Biochemist: A tyrosine on one of the target's strands sits against several side chains of this nanobody. What are the two proteins?
The target, a CopY/TcrY family copper transport repressor from Eubacteriales: MVYMTNSELLIMKCVWDYGGEIPMSQLIKDLAEKYNKSWKRTTVRTFITRLENKECLYTYRTGRNAFVQALLRKEDFRTQRAKQIVEFWYEGSALELVSYVFKNKEITDEEKGKVKRYLNEL
The starting nanobody: QVQLQESGGGLVQAGGSLRLSCVASGRFFSSYHMVWFRQAPGKERKFVAAIARRRTIDAESVKGRFTISRDNAKNTVHLQMNSLKPEDTAVYYCHSRSKKQGEDYWGKGTQVTVSS

Structural biologist: That is target Y58, contacted by binder H33, V35, H95 and R97. CDR2 meets target E55, L71 and R73, while CDR3 reaches target R61. Numbering is sequential along each chain, not an antibody scheme. All structures and effects come from comparing computed models, not from measurement.

Biochemist: Is the R54L+K99N variant a stronger binder than the parent sequence?

Structural biologist: No, it is predicted to be equivalent, so the parent stays. In CDR2, leucine gives up the salt bridge to target E55 but keeps the packing and backbone hydrogen bond, suggesting that bridge is dispensable. Binder K99 only grazes the target to begin with.

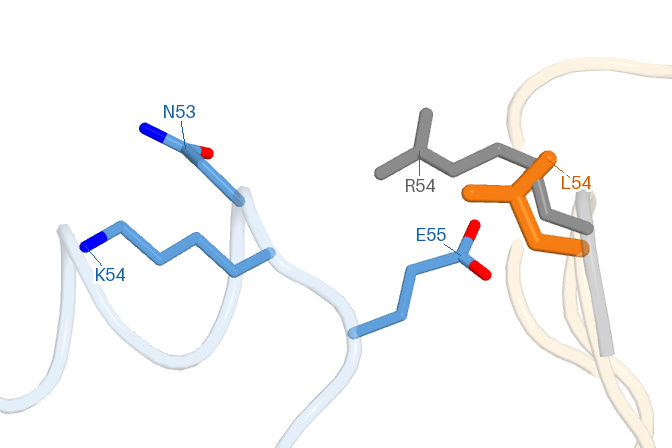
R54L near target E55, with the old side chain gray, the new one orange and target residues blue. The close-ups each come from a single predicted structure, whose polar contacts are dashed; the description keeps to bonds found in a majority of the models.

Biochemist: Is the interaction likely to be reinforced by H95K+S96L+R97V+E103Q?

Structural biologist: No, it is predicted to be severely undermined. The model cannot place this CDR3 variant reliably. It removes binder H95 and R97, which both pack on target Y58 and make hydrogen bonds, but the blame cannot be divided among four mutations.

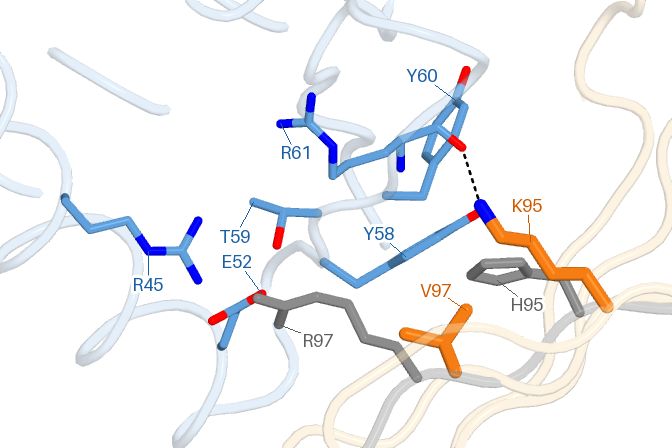
R97V and H95K near target E52, Y58 and Y60.

Biochemist: In what direction, if any, would H33A+G102D move binding?

Structural biologist: Upward, in the prediction, and this becomes the parent sequence. Alanine in CDR1 still packs on target Y58. Aspartate in CDR3 keeps glycine's backbone hydrogen bond to target R61 and adds a salt bridge. Either reduced crowding or charge pairing could be responsible.

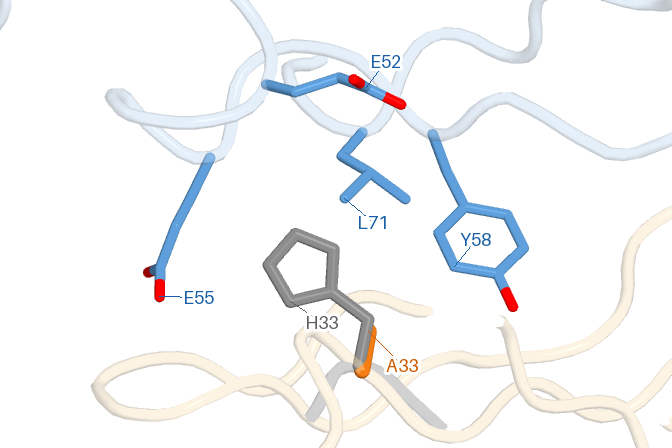
H33A beside target Y58.

Biochemist: Would Y32F+R97L+K99H+E103D lose grip on the target?

Structural biologist: Yes, its modelled grip loosens. Leucine replaces a positive charge near target R61 with packing on target Y58. However, binder 32 leaves that tyrosine, binder 99 loses its hydrogen bond to target N53, and binder D104 loses its salt bridge to target R61. Those losses may outweigh the relief.

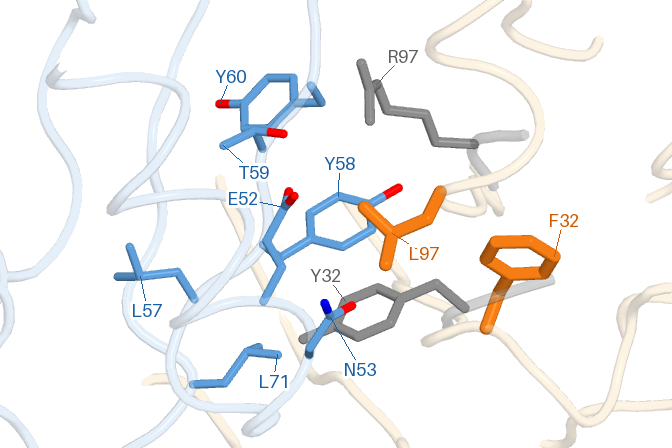
R97L and Y32F around target Y58.

Biochemist: Is A50S+K99M a stronger binder?

Structural biologist: No, it is predicted to be weaker. Methionine trades the hydrogen bond to target N53 for packing on target E52, plausibly a poor exchange on a polar helix. Serine, like alanine, hardly reaches target L71, though it may contribute too.

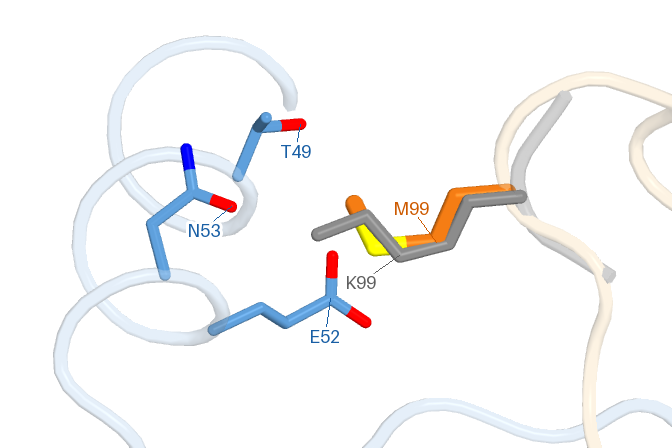
K99M near target E52 and N53.

Biochemist: Is R55F+S96V likely to reinforce the interaction?

Structural biologist: No, the model has it undermined. Binder R55 hydrogen-bonds to the backbone of target E55 and L71, whereas phenylalanine only packs, on target E55 and L72. Valine's new backbone hydrogen bond to target Y58 apparently does not compensate.

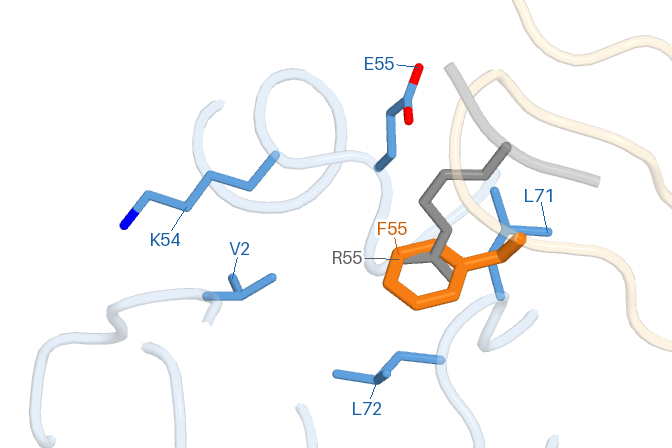
R55F near target E55, L71 and L72.

Biochemist: Which way would A52H+D58Y move binding?

Structural biologist: Downward, as computed. Histidine still packs on target E55, but neighbouring binder R53 loses its backbone hydrogen bond there. Replacing binder D58 removes both a salt bridge and a backbone hydrogen bond to target R73, a likely cost.

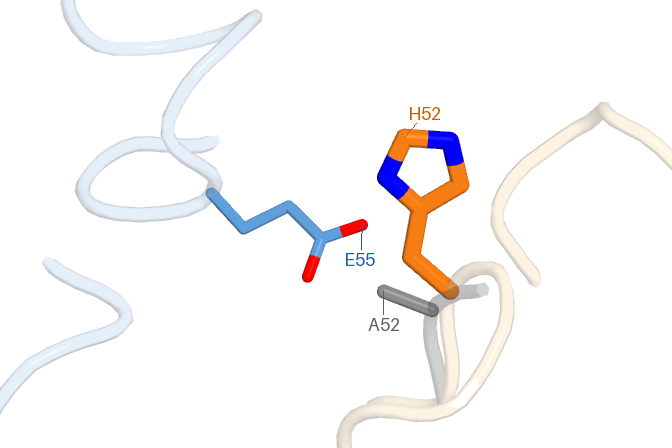
A52H beside target E55.

Biochemist: Would R55F+I57F+D58W+H95V lose grip?

Structural biologist: Yes, a looser grip is expected. The pose shifts, and the new aromatics pack widely, including on target L71 and R73. Yet the salt bridge from binder D58 goes, as does the hydrogen bond from binder H95 to target Y58. Extra nonpolar contact seems a poor substitute.

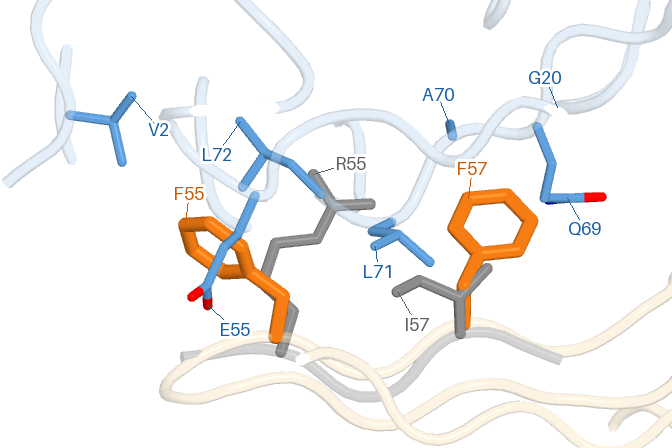
R55F and I57F near target E55 and L71, with the old binder laid onto the new pose.

Biochemist: Is Y32D+D104H a stronger binder?

Structural biologist: No, it is predicted to be about equal, and is not kept. Binder 32 leaves target Y58. Histidine loses the salt bridge to target R61 but still hydrogen-bonds to it and packs on target Y60 and R61, so an acid seems optional at binder 104.

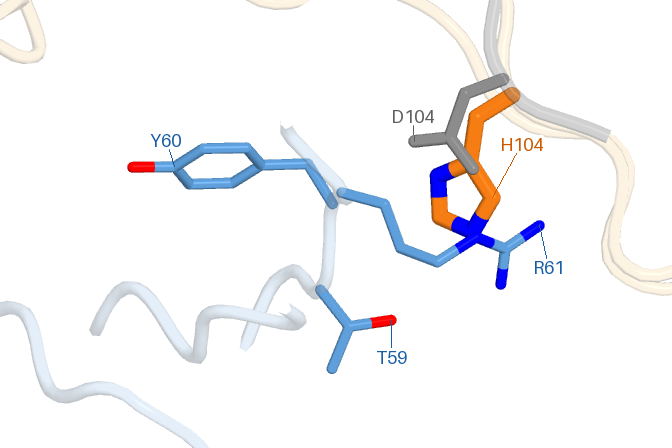
D104H beside target Y60 and R61.

Biochemist: Is R54Y+D104E likely to reinforce the interaction?

Structural biologist: No, the model leaves it much as it is, and the parent stays. Binder 54 goes from marginal contact to nothing steady. Glutamate keeps the packing and the hydrogen bond to the backbone of target R61, but not the salt bridge, despite its charge.

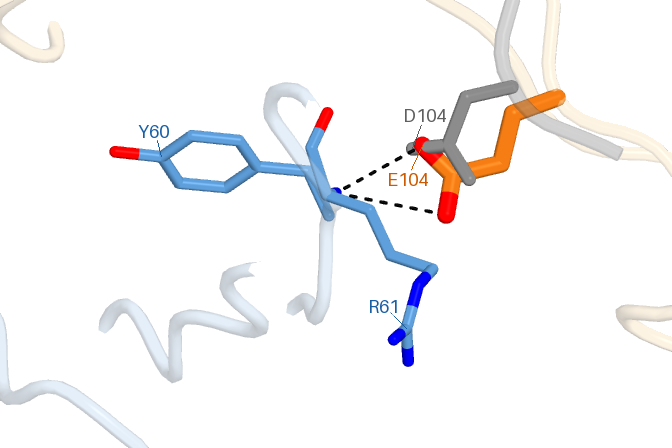
D104E beside target Y60 and R61.

Biochemist: In what direction would A52E+R97A move binding?

Structural biologist: Sharply downward, by prediction. Glutamate puts a negative charge beside target E55, where repulsion is likely. Alanine removes the like charge near target R61 but scarcely reaches target Y58, and binder D104 loses its salt bridge.

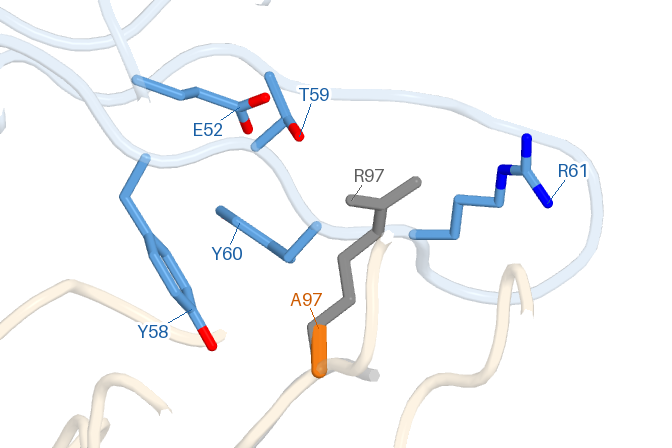
R97A near target Y58 and R61.

Biochemist: Would Y32N+A33V+A50L+D104Q lose grip?

Structural biologist: Yes, the predicted grip slackens. Asparagine leaves target Y58, while valine and leucine both press on it. Glutamine loses the salt bridge to target R61 and packing on target Y60. Crowding around the central tyrosine is one possible cause.

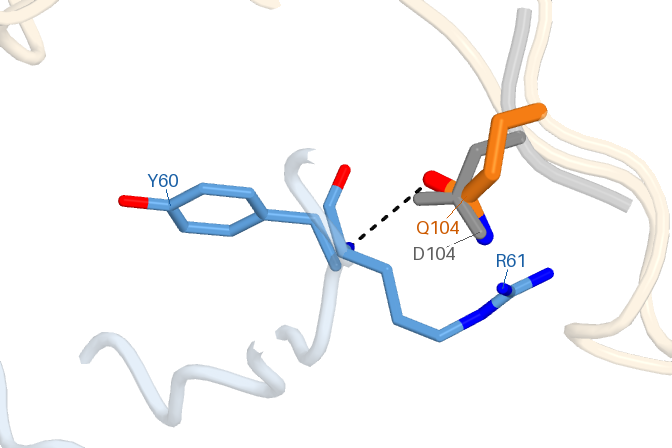
D104Q near target Y60 and R61.

Biochemist: Is R53P+I57H+R97H+D104H a stronger binder?

Structural biologist: Yes, it is predicted to be stronger, and becomes the parent sequence. Binder H97 replaces a like charge near target R61 with packing on target Y58 and hydrogen bonds to target E52 and the T59 backbone. Binder H57 keeps contact with target L71 and adds a hydrogen bond to target E55. Proline loses its backbone bond to that glutamate, but binder R55 gains one. Binder H104 keeps only packing. The new hydrogen bonds may explain the gain, though no mutation is isolated.

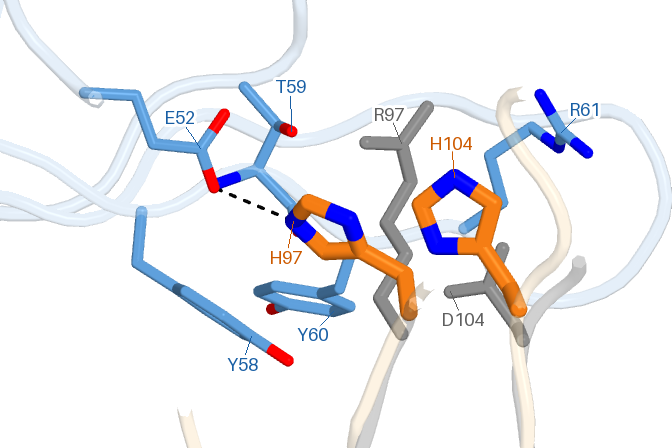
R97H and D104H along target E52, Y58, T59, Y60 and R61.

Biochemist: Is D58S+S96A likely to reinforce the interaction?

Structural biologist: No, it is likely undermined, the model says. Serine keeps the backbone hydrogen bond to target R73 but cannot form the salt bridge, and binder H57 loses contact with target E55. Binder 96 remains peripheral.

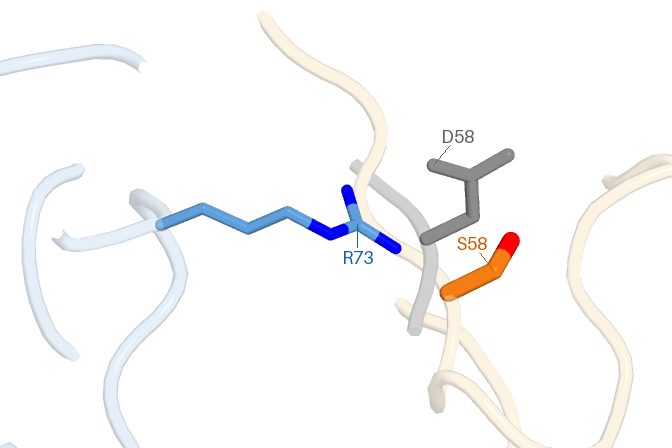
D58S beside target R73.

Biochemist: Which way would H57Y+K99Y+D102Y+H104N move binding?

Structural biologist: Predicted binding stays put, and so does the parent. Binder Y57 preserves the hydrogen bonding to target E55 and packing on target L71. Binder 99 loses target N53 and binder 104 loses target Y60, while Y102 and N104 in the binder gain hydrogen bonds to target R61. The changes may cancel.

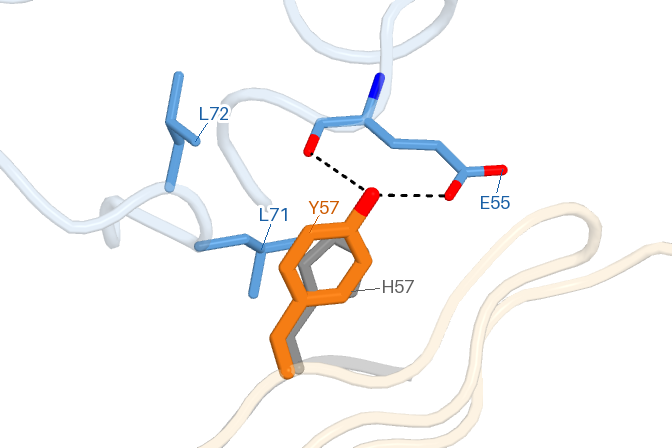
H57Y near target E55 and L71.

Biochemist: Would V35I+D58N lose grip?

Structural biologist: Yes, the computed grip loosens. Isoleucine still packs on target Y58, but binder framework residue F37 no longer does. Asparagine resembles aspartate without the charge, and keeps only the backbone hydrogen bond to target R73, again pointing to the salt bridge.

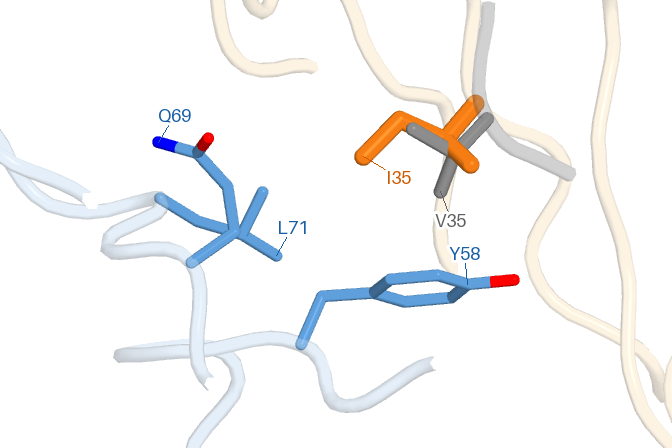
V35I near target Y58.

Biochemist: Is A50F+R55K a stronger binder?

Structural biologist: No, it is predicted to be far weaker. Phenylalanine packs on target Y58 and L71, and lysine hydrogen-bonds to the target backbone at E55 and L71. However, binder A33 loses target Y58, and binder A52 and R54 lose contacts with target E55. The bulky ring may wedge the surfaces apart.

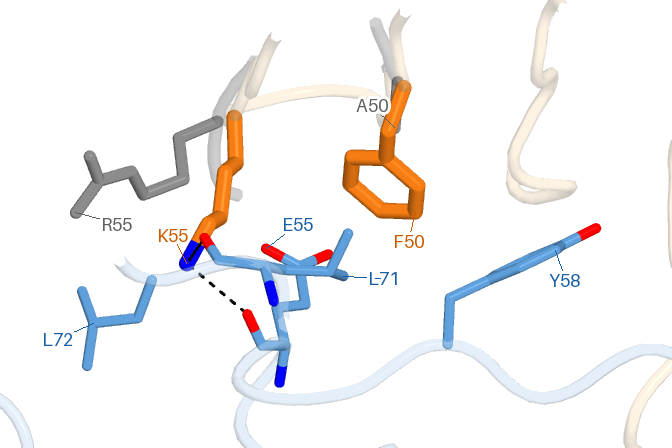
R55K and A50F near target E55, Y58 and L71.

Biochemist: Which design comes out best overall?

Structural biologist: The one carrying H33A+R53P+I57H+R97H+G102D+D104H. It is predicted to bind far better than the start, with moderate confidence in the interface.
Its sequence: QVQLQESGGGLVQAGGSLRLSCVASGRFFSSYAMVWFRQAPGKERKFVAAIAPRRTHDAESVKGRFTISRDNAKNTVHLQMNSLKPEDTAVYYCHSHSKKQDEHYWGKGTQVTVSS

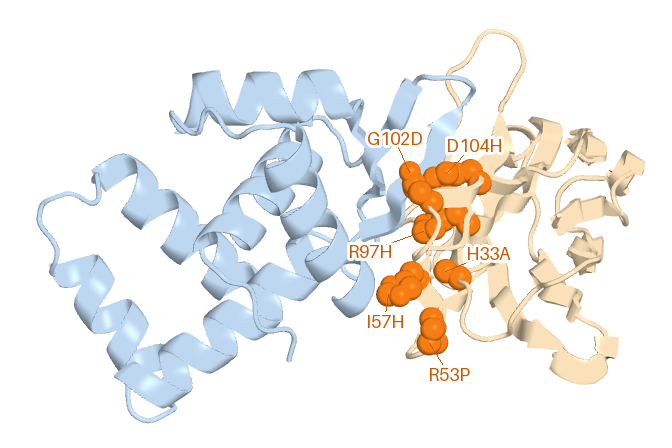
The final complex, with the target pale blue, the binder pale orange and side chains differing from the start as orange spheres.

Biochemist: What does this target want from a binder?

Structural biologist: The predictions favor a close fit around target Y58 and Y60, with small residues at binder 33 and 50, valine at 35, framework aromatics F37 and W106, and histidines at 95 and 97 that both pack and hydrogen-bond. Target E55 suits alanine at binder 52, arginine at 55, and a hydrogen-bonding ring at 57 that also covers target L71. Target R73 appears to want aspartate at binder 58, since every variant replacing it fares worse. Binder 54 and 104 are more tolerant, and the salt bridge from binder D102 does not persist in the final model.

The predictions argue against bulk at binder 50, an acid facing target E55, and nonpolar replacements at binder 55 or 97. Because every variant combines mutations, each of these preferences is an inference.